Designing a minibinder for a bacterial cAMP-binding protein

Target, a bacterial cAMP-binding protein: MHPIVDALARCALFKDFSPTGLEIVAAIAQERVVPQGASIFVENMVGDSLYVLADGYVRICLRDANGRDRALGVLGEGDHFGELSLLTPGATRVVSAIAETEARIVEIRQKDFARLQAKKPQACLKLILAIAAGFGRNLSENRETLRSLLLSAAFRSS

Starting binder: MRRRRRLKRLKKLLEKYEKRYKEAMKELRRIVSKADDSDDASEDVIQEAIKIAKRALRNWEKFQELLELFKRELRRR

A model of the two together, with the target as the first chain:
């Protein structure tokens, strides 16, 4: 079975979930195929979903002053995006996500999160923790970069 | 010498927001662990967890903003 479970299992966001936990989340998730070039979400629009990329590539973009998309990066299989919508309902997207290729995505909407909250509150808490812990990975990576820059500056100063 | 003073202030601010993020995460892990042990995760507990996760996010966002300023200051000549 199991294409949604397989997609979740490959995503770092769910690395600490048991097989039962993955099944619980998969039960509230939706899978869909997005054609190449289609928008998954657009900057400045209200977002309500977390996505996991099961197959294909997604381009993260900003629109420049000429109305053209400027690519910031490309996500691949196993990456997640849009997760801040689960923590900050009503917030607008700060970037656009566009299918670079035909893409298969797993979607967890805010209303699906609310159902998880009511039925399996421990799984809901683990997902909240996983989202927040992801900020720490980025913070640790930036701290290592900062440490390298400070060491370089100290050697030049001394 | 203003450059060195600015770098010192920015470094102190970066450490502050990193510490606040870590404090929020400690609270969040404790709530999740307690709920897991007791099988008791009411709506109030989940809303508190979301509130703490938002605090972690705000501190992470502030850290990112300050890091960009710090990087820019380091590259000035």
């Amino acid at each position: 079975m199991h294409p949604i479970v397989d997609a979740l299992a490959r995503c770092a966001l769910f690395k600490d979930f048991s097989p039962t936990g993955l099944e619980i989340v998969a039960a509230i998730a939706q899978e869909r195929v997005v054609p190449q070039g289609a928008s998954i979400f657009v900057e400045n629009m209200v977002g309500d979903s977390l996505y996991v990329l099961a197959d294909g590539y997604v381009r993260i973009c900003l629109r420049d002053a000429n109305g053209r998309d400027r690519a910031l990066g490309v996500l691949g299989e196993g990456d997640h995006f849009g997760e801040l919508s689960l923590l900050t309902p009503g917030a607008t997207r700060v970037v656009s996500a566009i299918a670079e290729t035909e893409a298969r995505i797993v979607e967890i909407r805010q209303k699906d999160f609310a159902r998880l909250q009511a039925k399996k509150p421990q799984a809901c808490l683990k997902l909240i923790l996983a989202i927040a812990a992801g900020f720490g990975r980025n913070l640790s990576e930036n701290r290592e970069t900062l440490r390298s820059l400070l060491l370089s500056a100290a050697f030049r100063s001394s | 010498m203003r450059r060195r003073r600015r770098l010192k202030r920015l470094k102190k601010l970066l450490e502050k927001y990193e510490k606040r993020y870590k404090e929020a995460m400690k609270e969040l892990r404790r709530i999740v662990s307690k709920a897991d042990d007791s099988d008791d995760a009411s709506e109030d507990v989940i809303q508190e967890a979301i509130k703490i996760a938002k605090r972690a996010l705000r501190n992470w966002e502030k850290f990112q903003e300050l890091l960009e300023l710090f990087k820019r200051e380091l590259r000035r000549r």

All structures and outcomes here are computed, and none has been checked by experiment.

1. Q: What does E43->F do in the binder's second helix? A: It scores below the starting design, which remains the template, the best design so far. Both side chains only graze the target's Q117, so the ring finds little to cover. Elsewhere, binder Q47 gains a hydrogen bond to Q117 and binder D39 loses one to the target's Q122, leaving no clear cause.

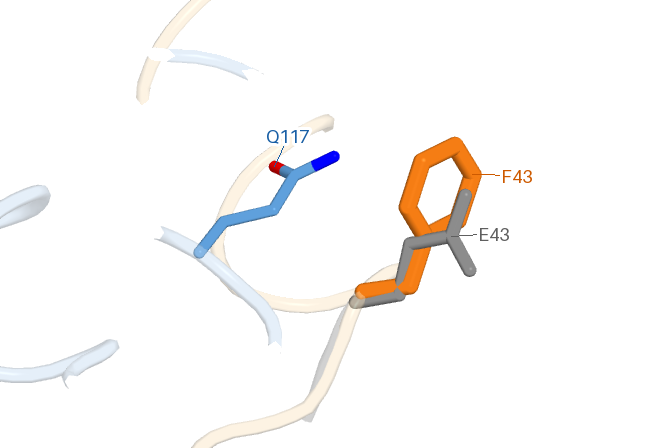
E43->F beside the target's Q117, with the old side chain in gray, the new one in orange and target residues in blue. Here and below, any dashes link polar atoms that lie close in one sampled model; the text follows the consensus of the predictions, so the two can differ.

2. Q: How does V32->L fare in the first helix? A: Predicted binding is much weaker. Valine rests against the target's L125 and L129, and leucine keeps both while also reaching K126. The longer side chain may crowd a spot that valine already fills.

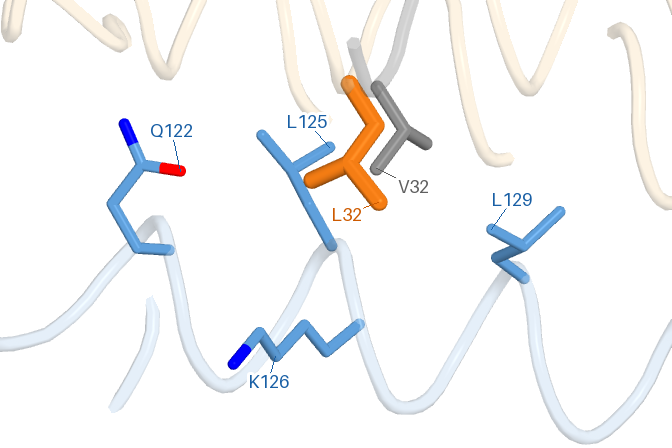
V32->L with the target's Q122, L125, K126 and L129.

3. Q: What comes of M25->R/L57->I/K71->Q/R77->H? A: The predicted effect is negative. M25 covers the target's A132 and A133, while arginine keeps only A133 and brings a charge to a nonpolar patch. I57 retains the target's L84 and F135, Q71 settles against its L149, and H77 removes a like charge near its R156. Position 25 is a plausible culprit, but no mutation is tested alone.

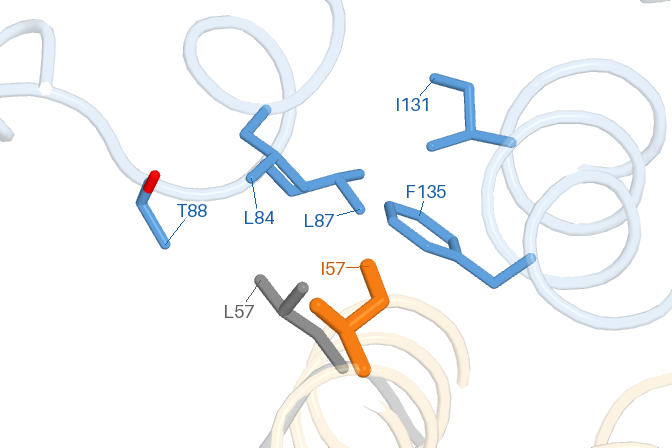
L57->I with the target's L84, L87, T88, I131 and F135.

4. Q: And I46->R, early in the second helix? A: This candidate scores far below the template. Isoleucine lies against the target's Q117, P121 and L125, whereas arginine holds on to Q117 alone. Losing the nonpolar partners probably costs more than a new bond from binder A41's backbone to Q117 repays.

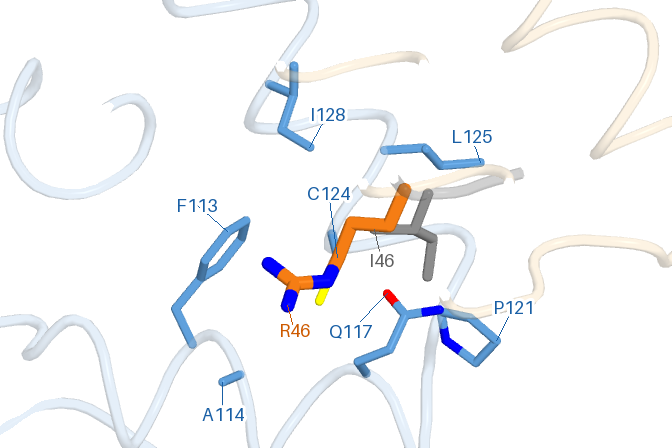
I46->R with the target's F113, Q117, P121, L125 and neighbors.

5. Q: What happens with E18->K/A49->V/A56->I/L57->M? A: The predicted effect is strongly negative. E18 forms a salt bridge with the target's R143, and lysine replaces that attraction with a like charge. V49 and I56 add contact with the target's L125 and F135, respectively, and M57 keeps leucine's partners. However, binder Y21 and Q64 lose hydrogen bonds to the target's A132 and N142. The charge reversal is a natural suspect, though the added bulk could also matter.

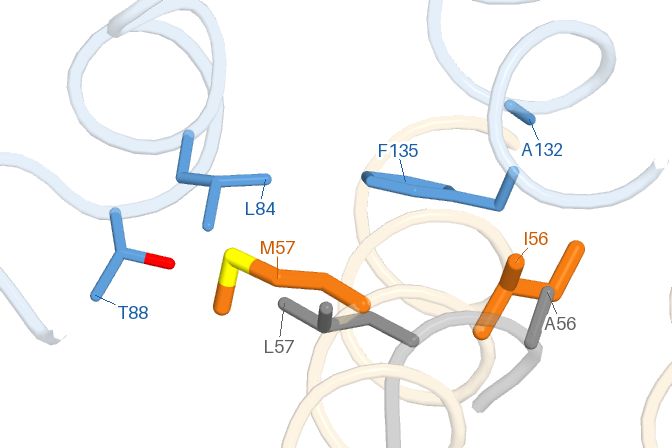
L57->M and A56->I with the target's L84, T88, A132 and F135.

6. Q: Does E43->Q make a difference? A: Predicted binding is about the same, and the template stays. Glutamate only brushes the target's Q117, and glutamine has no steady partner. The charge seems dispensable here, although the earlier phenylalanine shows that not every replacement is harmless.

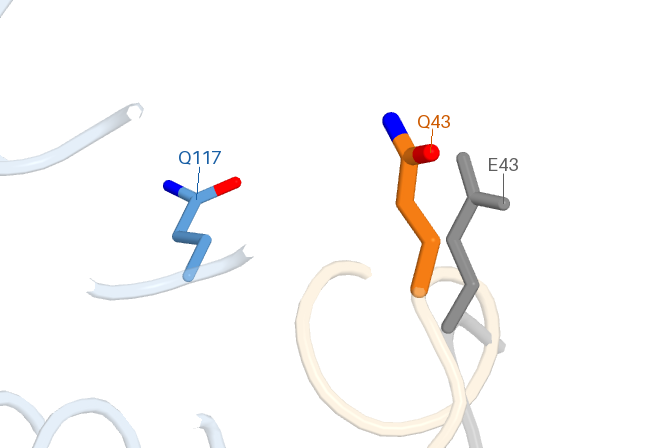
E43->Q beside the target's Q117.

7. Q: Where does K54->H land? A: It scores below the template. Lysine leans on the target's L87 and T88, at the junction of a helix and a loop. Histidine still touches L87 and forms hydrogen bonds to its backbone and to T88. These apparent gains leave the drop unexplained.

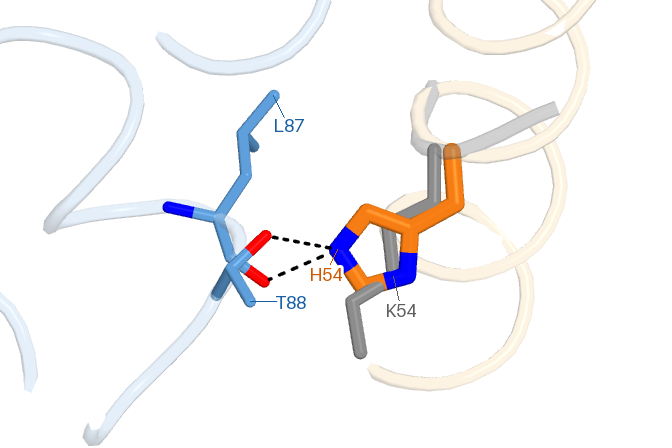
K54->H with the target's L87 and T88.

8. Q: What is the effect of L28->V/D39->S? A: It is strongly negative for predicted binding. In the template, L28 meets the target's L129, and D39, in the loop between the binder's helices, hydrogen-bonds to the target's Q122. The candidate cannot be placed reliably on the target, so its contacts are unknown. Either shorter side chain might fall short of its partner.

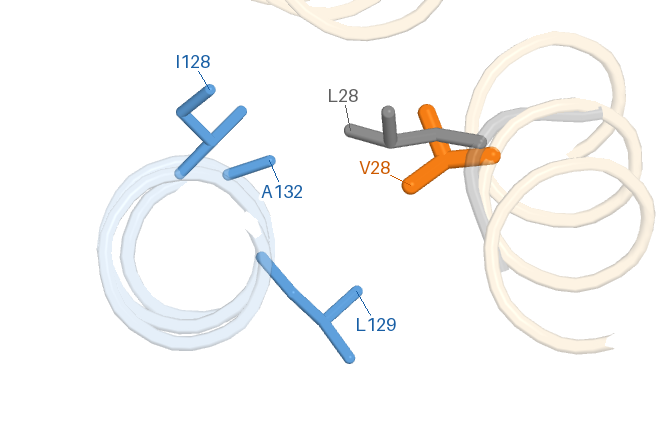
L28->V with the target's I128, L129 and A132.

9. Q: How about L28->Y/V45->S? A: The pair scores far below the template. L28 and V45 normally sit against the target's L129 and L125, neighbors on one helix face. The way this candidate docks is uncertain, but both mutations bring hydroxyl groups to a greasy surface, which may be unfavorable.

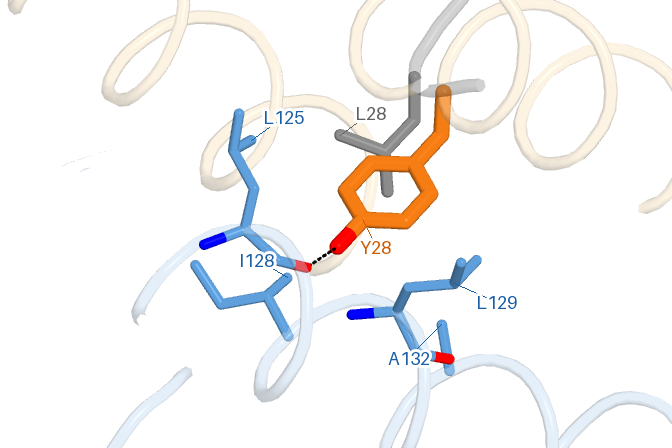
L28->Y with the target's L125, I128, L129 and A132.

10. Q: What does L28->K do alone? A: Predicted binding is far weaker. No trustworthy arrangement of the complex emerges, and this time a single mutation is responsible. A charged side chain is presumably a poor substitute for leucine against the target's L129.

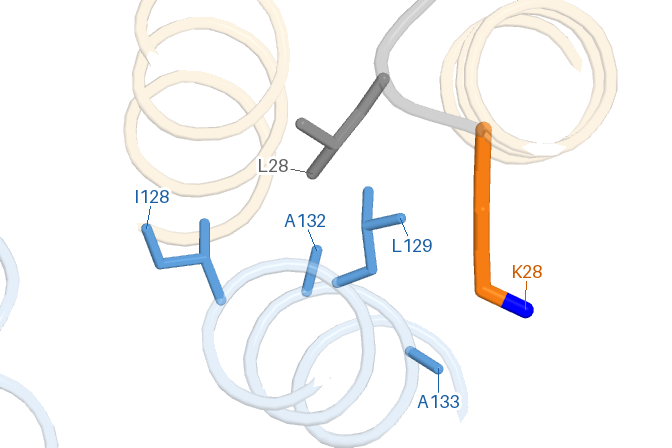
L28->K with the target's I128, L129, A132 and A133.

11. Q: What follows from Y21->M in the first helix? A: A large negative predicted effect. Tyrosine lies along the target's F135, G136 and L139 and hydrogen-bonds to the backbone of A132 and G136. Methionine keeps F135 and L139 but loses the bonds and the G136 contact. Glycine leaves the backbone exposed, which likely suits a flat ring tipped with a hydroxyl.

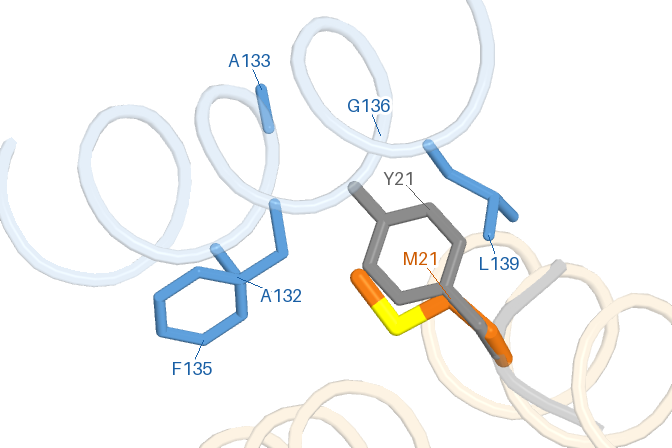
Y21->M with the target's A132, A133, F135, G136 and L139.

12. Q: How does L67->F fare in the second helix? A: It scores above the template and takes its place. Leucine touches the target's N142 and L146, and phenylalanine adds T145, probably covering this helix face more fully. Binder W60 also gains a hydrogen bond to the target's N138. The bond from binder D39 to the target's Q122 disappears, so it seems not to be essential.

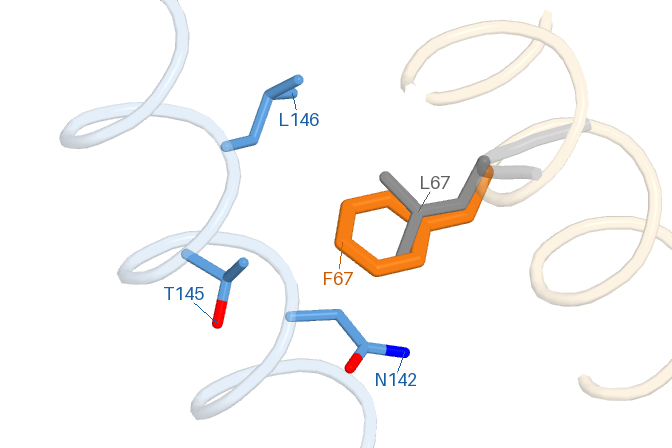
L67->F with the target's N142, T145 and L146.

13. Q: What comes of M25->E/L28->N/L74->A/R77->Y? A: Predicted binding is much weaker, and the template carrying F67 stays. The modelled placement is too doubtful to read contacts from. In the template, M25 covers the target's A132 and A133, L28 its L129, and L74 its L149, while R77 has no steady partner. Making the first two polar and shrinking the third probably strips away nonpolar contact along the interface.

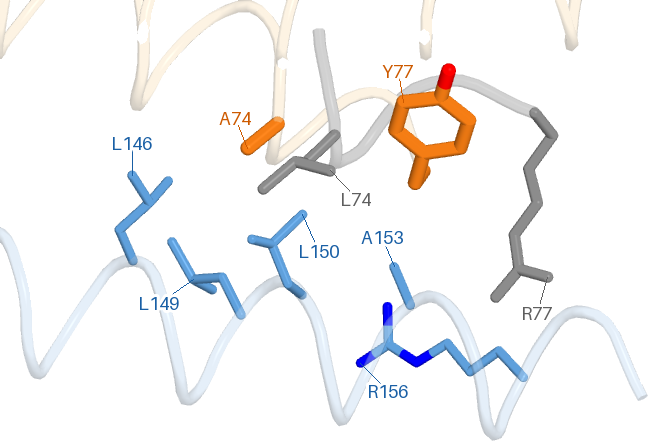
L74->A and R77->Y, laid onto the earlier design's pose, with the target's L149, L150, A153 and R156.

14. Q: And A49->L/F67->Y? A: This candidate scores well below the template. A49 sits against the target's I128, and F67 against its N142, T145 and L146, but the mutated binder finds no dependable position. Leucine may be too large for alanine's space, or tyrosine's hydroxyl may fit poorly. The pair cannot tell us which.

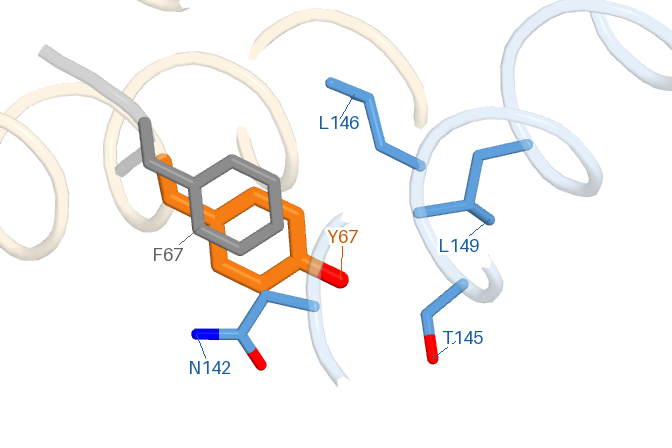
F67->Y with the target's N142, T145, L146 and L149.

15. Q: What does D39->P/Q64->E do? A: The predicted effect is large and negative. D39 now only skims the target's Q122, while P39 bonds to it through the backbone. E64 keeps glutamine's hydrogen bond to the target's N142, though binder W60 loses its bond to the target's N138. These modest shifts hardly explain the drop, so a stiffer loop or the new charge may be involved.

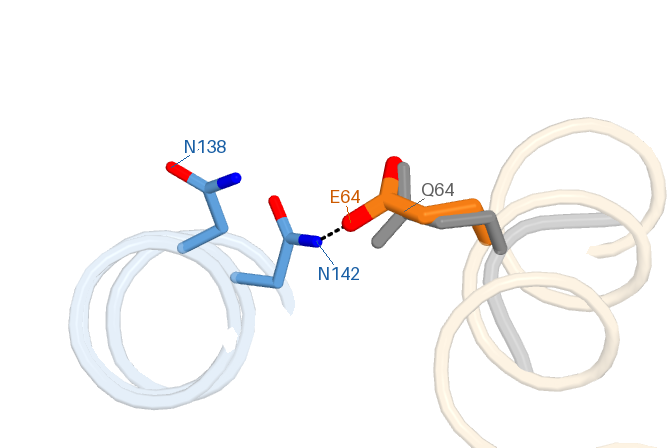
Q64->E with the target's N138 and N142.

16. Q: Where does L13->M/K54->R land? A: Predicted binding is stronger, and both mutations enter the template. Neither residue at position 13 makes steady contact with the target. At 54, lysine's contact with the target's T88 gives way to a hydrogen bond from arginine to the L87 backbone. Arginine's reach may help, but histidine made that bond too and scored lower, and M13 could contribute indirectly.

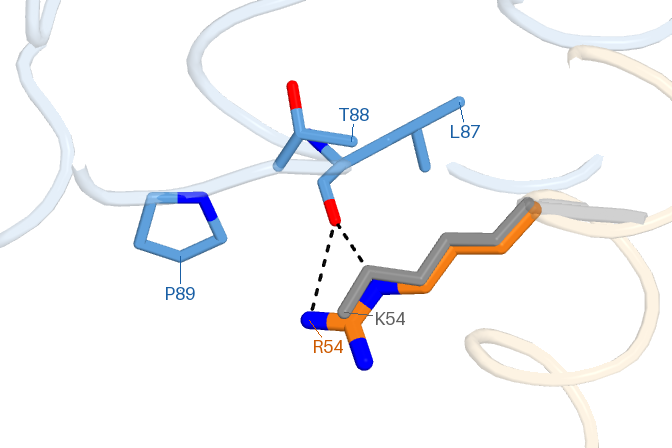
K54->R with the target's L87, T88 and P89.

17. Q: What happens with M25->F/I50->L/L74->F/R77->L? A: The predicted effect is positive, and this becomes the template. F25 adds the target's L129 to A132 and A133, and L50 adds its F113 to I128. F74 keeps the target's L149 and trades L150 for F155. L77 meets the target's F155 and S158, where arginine had no steady partner. Binder L7 and K8 also close in on F155, and binder R4 hydrogen-bonds to the S158 backbone. Broader nonpolar coverage is a likely reason, though the credit belongs to the set.

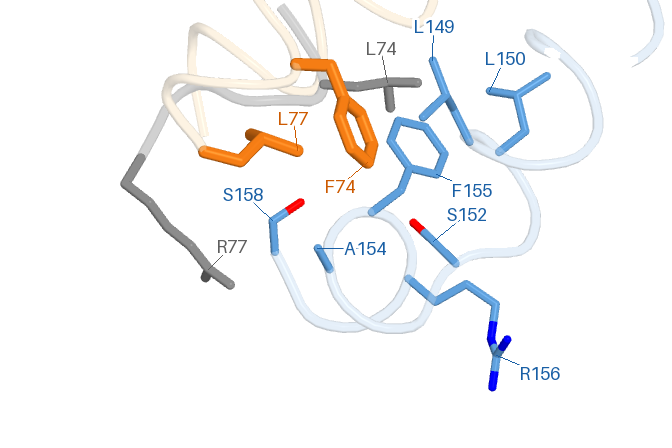
L74->F and R77->L with the target's L149, L150, F155, S158 and neighbors.

18. Q: Does K8->H make a difference? A: It scores about level with the template, so K8 stays. Lysine and histidine both rest against the target's F155, suggesting that either a flexible chain or a small ring can serve here.

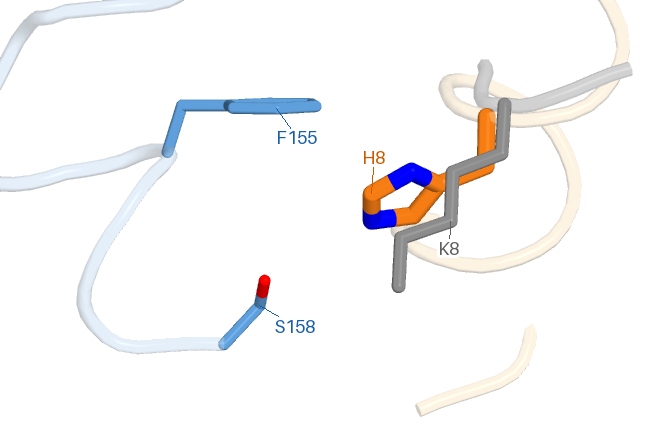
K8->H with the target's F155 and S158.

19. Q: How does L28->F/L77->S fare? A: Predicted binding is far weaker, and the template is unchanged. F28 keeps the target's I128 and L129 and adds A132, but binder V32 and V45 lose the target's L129 and L125, respectively, as though the ring props the helices apart. S77 gives up the target's F155 and S158, and binder R4 loses its bond to S158. Either mutation could be costly.

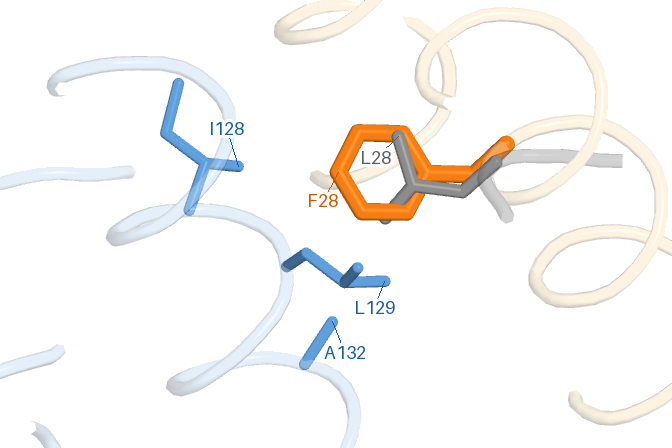
L28->F with the target's I128, L129 and A132.

The best design overall is candidate 17, which carries L13->M/M25->F/I50->L/K54->R/L67->F/L74->F/R77->L. It scores far above the start, with a confidently predicted interface.

Final binder: MRRRRRLKRLKKMLEKYEKRYKEAFKELRRIVSKADDSDDASEDVIQEALKIARRALRNWEKFQELFELFKREFRRL

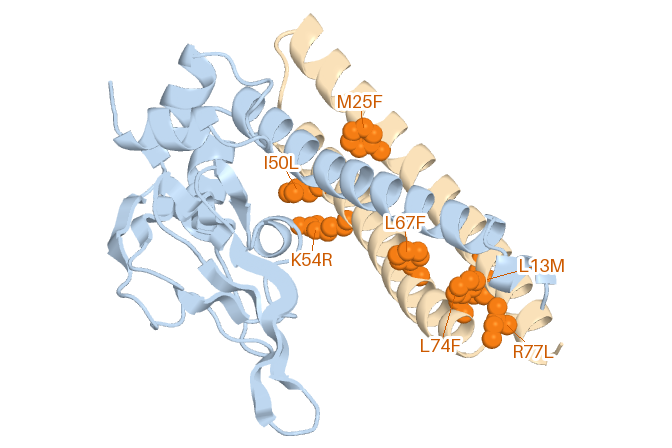
The whole final complex, with the target in pale blue, the binder in pale orange and side chains that differ from the start as orange spheres.

For this target, the predictions favor two binder helices covering a long, mostly nonpolar surface. Around the target's P121, L125, I128 and L129, they favor aliphatic side chains of the right size: binder L28, V32, V45 and I46, with a small A49. In the middle, binder Y21 supplies both a ring and hydrogen bonds to the target's backbone, while L57 and W60 join it around the target's F135. Farther along, phenylalanine at 67 is favored against the target's T145 and L146. F25, L50, F74 and L77 are favored as a group, extending coverage to the target's F113 and F155.

The polar contacts to keep appear to be binder E18 with the target's R143, Q64 with its N138 and N142, and R54 with its L87 backbone, though none is isolated as a gain. The predictions argue against positive charge at 28 or 46, leucine at 32, methionine at 21, phenylalanine at 43 and histidine at 54. Every candidate that replaces L28 falls far behind, and added contacts alone do not guarantee stronger predicted binding.